Side-chain replacements in a minibinder against a DUF4142 protein

The target was a DUF4142 domain-containing protein from Reichenbachiella.

Target sequence: MKILLVIFATSMLISTPVRIDSKIVYKALSGDSMELVTTALAKLEKESESAEVRAYTGALLTKKASFVKGVADKVKAFKEGATMLEEEIEADGANIEFRFLRLAVQEKSPGILGYKDNMDEDKKMILENYSDLSASLRRQIANYAQSSEFMPSSELPK

Starting binder: MSKKYKDLSKEEAIELLKKMDEIDKNGEEVSEEMFERFFQYLWNNVDELPTLSEEDLEKILKFLGF

The predicted pose of the binder on its target:
Amino acid sequence: MKILLVIFATSMLISTPVRIDSKIVYKALSGDSMELVTTALAKLEKESESAEVRAYTGALLTKKASFVKGVADKVKAFKEGATMLEEEIEADGANIEFRFLRLAVQEKSPGILGYKDNMDEDKKMILENYSDLSASLRRQIANYAQSSEFMPSSELPK
Amino acid sequence: MSKKYKDLSKEEAIELLKKMDEIDKNGEEVSEEMFERFFQYLWNNVDELPTLSEEDLEKILKFLGF
């Protein structure tokens, strides 16, 4: 008697991911333009919700705090952004890009905000995993390192 | 919610801010602890910040450094 093989056909949902161009996000984060920040935030708002969208949005909201007026609005924007980024890092602590975003936010944040506690750990994780990162992410980190005192180009693995 | 330190009242936070401003005006460095205590107040009391005096808000803005 031949054994009847039952093939379970699963419908795979094939989606063409609509990926935000991370260059737009990093240009806004590194620059000094409220227009670039608001444009990047608007593009992220059109994307399907994801950990990457939330992490980028969180970082951009902390940058937005530098442009909004008034103490209350600055603290609100920074708190919202930092909280969003921290939530994504907590959910995926192995994500090196999210740790890099936090390191950049923390290095550039005013000392009075007290948001500097993770820089040593995040730097260690970035450097230990650097050679395994995508070429695109390594390029963004290398660009950041050109002007970073905490994680300068000289510390990046070759 | 950041809660590393005992909560400050509004009056205590204003007194801390005054001390921080005096240290800064004397050319001295405000301690990390004083900054962290004041930041905890800002973080936890965002809705009350518009009620602060213009003079106090200007001091805070100086330290925020955005």

All structures and binding effects were computed rather than measured.

The first step evaluated V46W and F66D, and the resulting binder was predicted to be far looser than its parent, the starting design. No reliable complex was obtained. Binder V46 had rested on target K76, while F66, at the chain end, had contacted target A65, S66, K74, F78, P110 and L113. Aspartate probably covered that largely nonpolar patch poorly, although the bulky tryptophan may also have interfered.

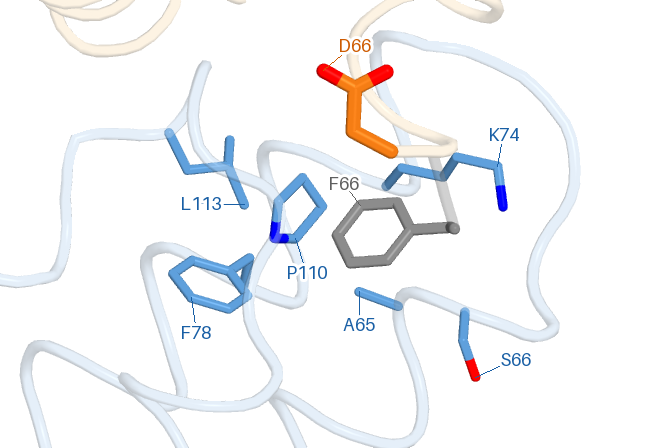
F66D overlaid on the parent's pose near target K74, F78 and L113, with the old side chain gray, the new one orange and target residues blue. Each close-up shows one of several predicted models, with close polar atoms joined by dashes; the discussion ignores those that don't recur across predictions.

What L49F and F66Q did was sharply reduce predicted binding, leaving the binder's placement uncertain. L49, in binder helix 2, had lain against target A72 and V75. A rigid ring may have fitted badly there, and the separate cost of a polar residue at position 66 was unresolved.

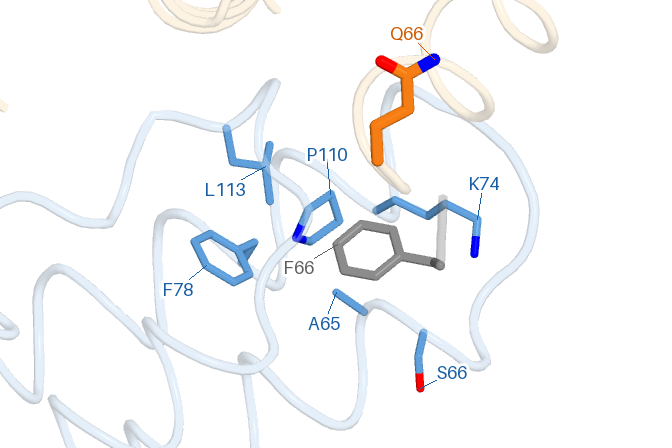
F66Q superposed on the parent's pose near target K74, F78 and P110.

Variant L42Q/V46I, assessed against the target, showed a large loss in predicted affinity. It adopted no dependable binding mode. Binder L42 had touched target V75, so a polar amide on this hydrophobic surface seemed a likelier cause than the added methyl group beside target K76.

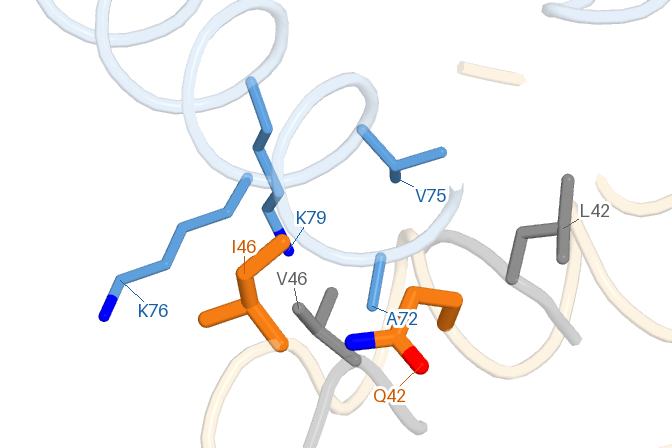
L42Q and V46I with target V75 and K76.

For M20Y and F35V, the computed consequence was much worse binding. The complex could not be modelled reliably. Binder F35 had packed against target I112, which M20, in helix 1, only grazed. Valine may have been too short, or tyrosine too bulky.

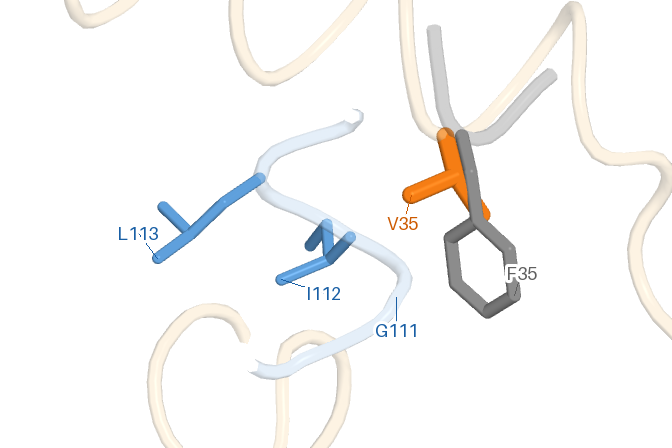
F35V overlaid on the parent's pose near target G111, I112 and L113.

Once F38A and L61R were introduced, the predicted interaction weakened greatly, and no trustworthy structure emerged. Alanine removed a binder ring from target I112. Arginine replaced a helix 3 leucine lying on target V71 and K74, where its charge may have repelled the lysine.

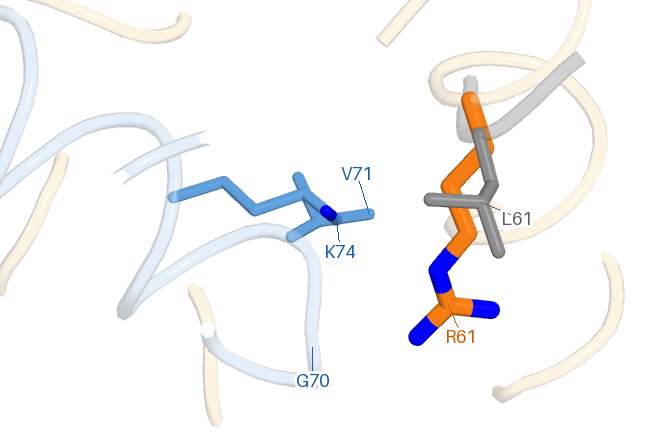
L61R superposed on the parent's pose near target V71 and K74.

Variant F39L/F66L gave a large predicted affinity loss, with no well-defined complex. Binder F39 had covered target I112 and L113, and F66 had shared L113. Both leucines were hydrophobic, which suggested that shape or reach mattered at one or both sites.

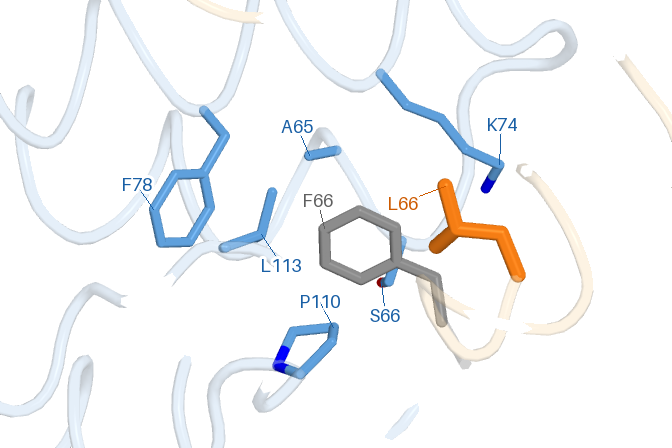
F66L overlaid on the parent's pose near target F78, P110 and L113.

The next step evaluated F38L and L64F, and the binder was predicted to be about as tight as its parent. L38 no longer touched target I112 consistently, while binder F64 kept target I112 and L113 but lost V71 and K74. These contacts appeared dispensable in this combination. The starting design remained the parent.

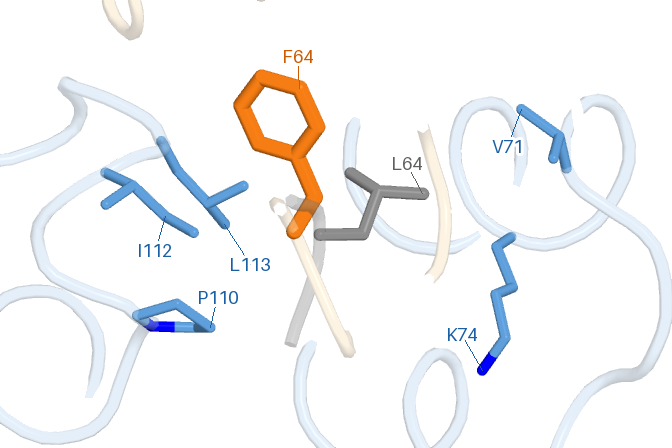
L64F with target V71, K74, I112 and L113.

What S2F and F35H did was boost predicted binding. Binder position 2 made no lasting target contact before or after, and H35 lay on target I112 as phenylalanine had. A more polar ring may have suited the backbone nearby, but the contacts did not explain the gain. Both replacements were carried forward.

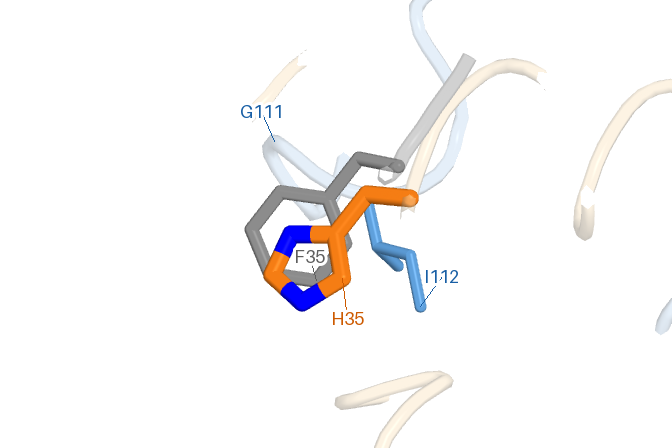
F35H with target G111 and I112.

Variant E36K/F66W showed a gain in computed affinity and became the parent. Binder E36, which in the starting design had sat near the like-charged target D117, gave way to a lysine that formed a salt bridge with it. W66 spread a larger ring over the same patch as F66, and binder M20 settled against target I112. Either charge pairing or broader coverage could have helped.

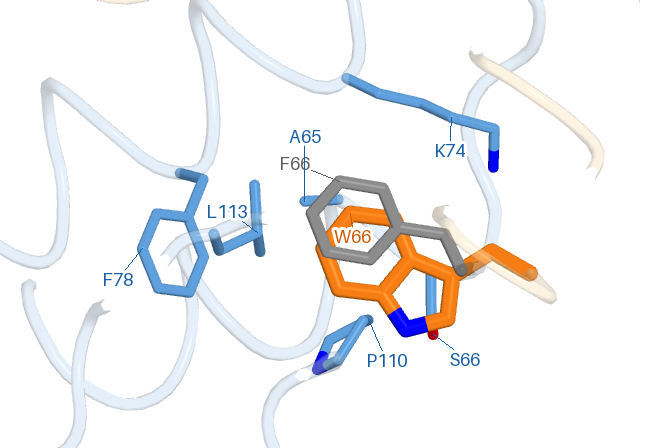
F66W with target A65, S66, K74, F78, P110 and L113.

With I60A and L64Y, predicted binding held roughly level, and the parent was kept. Binder A60 still reached target V71, while Y64 retained target I112 but not L113. The K36 salt bridge disappeared, possibly offset by new packing of binder M1 on target E86 and Y115 and of F2 on Y115.

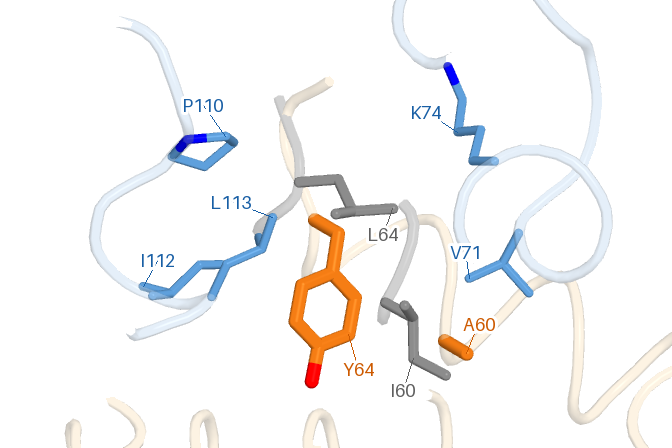
I60A and L64Y with target V71, I112 and L113.

Once H35V and F63L were introduced, the modelled interaction weakened. Binder V35 kept target I112 but lost the G111 contact that histidine made in the parent, and L63 only brushed I112. Both smaller side chains probably enclosed this part of the target less well.

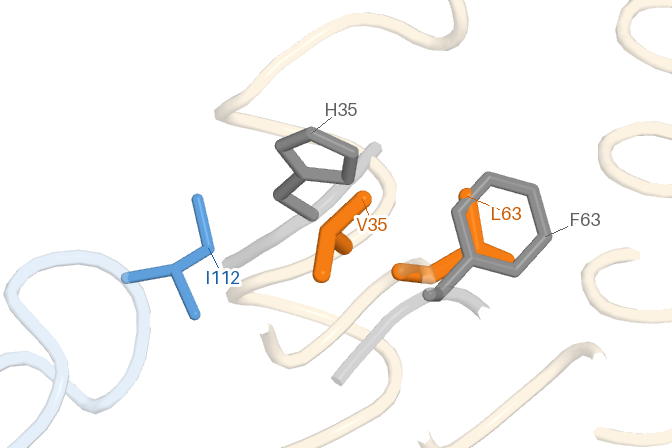
H35V and F63L beside target I112, with the parent overlaid on the new pose.

Variant F39R/L42M gave a large predicted affinity gain, and both replacements were retained. Binder R39 stayed on target L113 but gave up the parent's contact with F78, while M42 kept target V75. Binder F2 gained target E86 and Y115, and binder E32 no longer lay close to target D117. Arginine may have combined a packing stem with a charge suited to the D117 region, although it formed no salt bridge. Flexible methionine may also have fitted better.

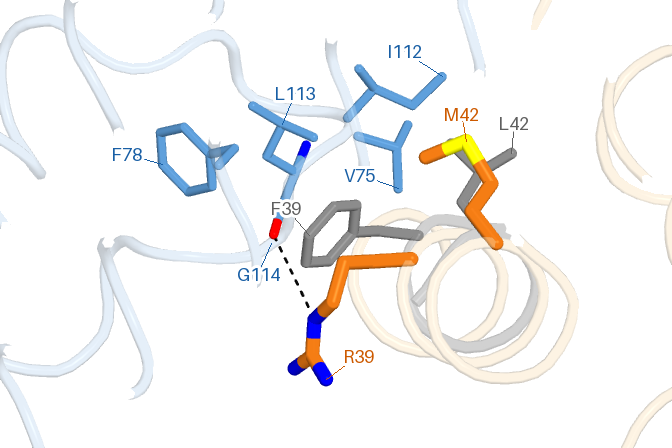
F39R and L42M with target V75, F78 and L113.

The following step evaluated M1L and R39E, and the binder was predicted to be far looser than its parent. Binder position 1 shifted from target E90 to E86, which F2 lost. E39 touched target L113 and G114, while binder K36 left G114. A negative charge in the region of target D117 was a plausible, though not isolated, cause.

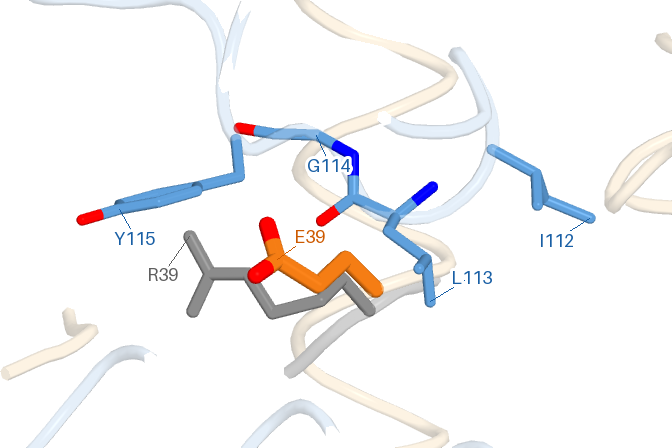
R39E with target I112, L113, G114 and Y115.

What M1I and I60A did was greatly reduce expected binding, leaving no credible docked structure. Binder M1 had lain on target E90, and I60 on target V71. Since I60A had been tolerated alongside L64Y, suspicion fell on the branched residue at position 1, although the parent had since changed.

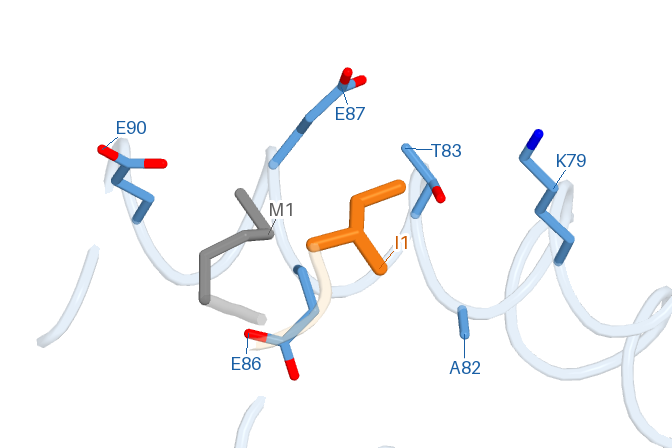
M1I superposed on the parent's pose near target E86 and E90.

Variant K36R/L64G showed a loss in predicted affinity. Binder R36 preserved the salt bridge to target D117 but not the packing on G114. Binder L64 had covered target P110, I112 and L113, whereas glycine only skimmed P110 and G111, and binder F2 lost target E86 and Y115. Removing a hydrophobic side chain, and perhaps loosening helix 3, seemed the likelier cause.

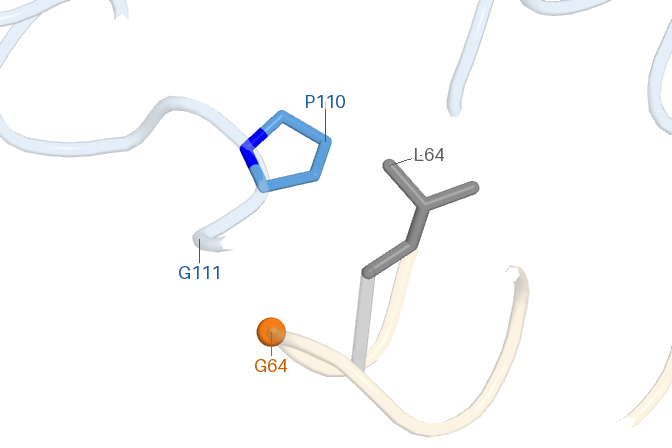
L64G near target P110 and G111, with the parent overlaid on the new pose.

With H35N and W66Q, computed binding was essentially unchanged, and the parent stayed. Binder N35 reproduced histidine's hydrogen bond to the target G111 backbone and its packing on G111 and I112. Q66 abandoned most of the tryptophan's patch but packed against target K74 and hydrogen-bonded to it. An aromatic residue at position 66 therefore appeared nonessential in this background.

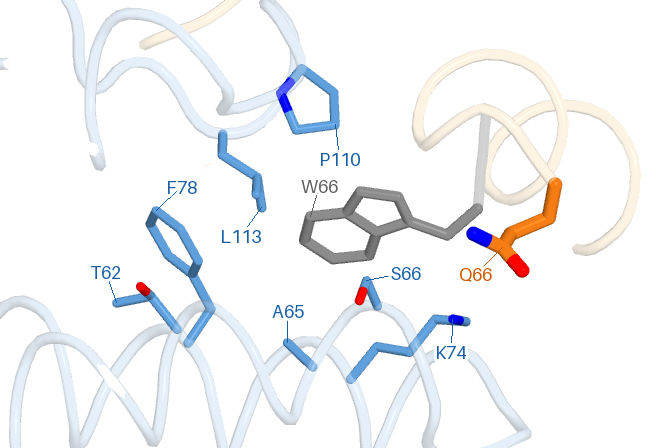
W66Q with target K74, F78, P110 and L113.

Once R39N and W66E were introduced, the predicted interaction weakened. Binder N39 hydrogen-bonded to the backbone of target I112 and L113, and E66 formed a salt bridge with target K74, its sole remaining partner. These polar bonds apparently did not repay the loss of the arginine and the ring, perhaps because such groups are costly to strip of water.

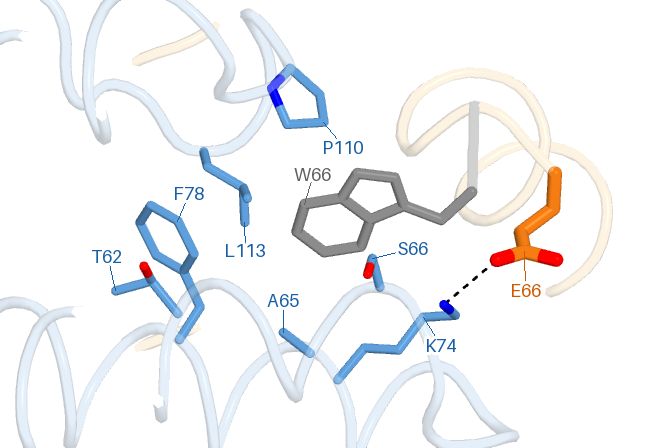
W66E with target K74, F78, P110 and L113.

Variant M42F/F63W gave a large predicted affinity loss. Binder F42 extended from target V75 to I112 and L113, while W63 stayed on I112. Binder F2 lost target E86, K36 lost target G114, and binder E32 again approached target D117. The larger rings may have crowded I112 and shifted the binder.

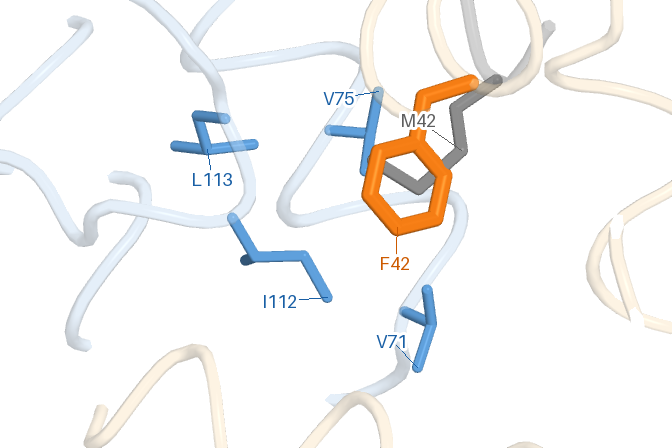
M42F with target V75, I112 and L113.

The best design overall carried S2F, F35H, E36K, F39R, L42M and F66W. It was predicted to bind far better than the starting design, with a confidently modelled interface.

Final binder: MFKKYKDLSKEEAIELLKKMDEIDKNGEEVSEEMHKRFRQYMWNNVDELPTLSEEDLEKILKFLGW

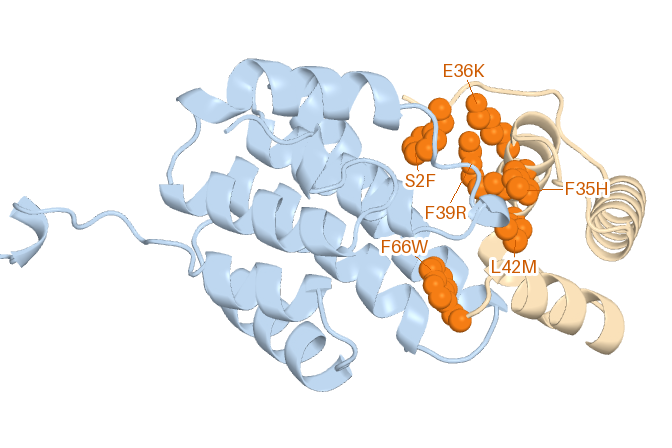
The whole final complex, with the target pale blue, the binder pale orange and side chains differing from the start shown as orange spheres.

The predictions favored a hydrophobic core with selected polar residues, although paired replacements left individual contributions uncertain. Binder M20, F38, F63 and L64 gathered around target I112, with phenylalanine preferred at position 63 and a sizeable side chain at 64. Binder M42, V46, L49, P50, L57, I60 and L61 covered target V71, A72, K74, V75 and K76, and W43 contacted target K79. Position 42 favored a flexible nonpolar side chain.

Histidine or asparagine at binder position 35 suited the target G111 backbone, lysine at 36 paired with target D117, and arginine at 39 lay over target L113. Tryptophan at 66 covered the patch around target F78, with glutamine tolerated in the improved background. Binder M1 and F2 reached target E90, E86 and Y115. The predictions disfavored variants with acidic residues at 39 or 66, branched residues at 1, valine at 35, arginine at 61, truncation to alanine at 38 or glycine at 64, or larger rings at 42 and 63 together.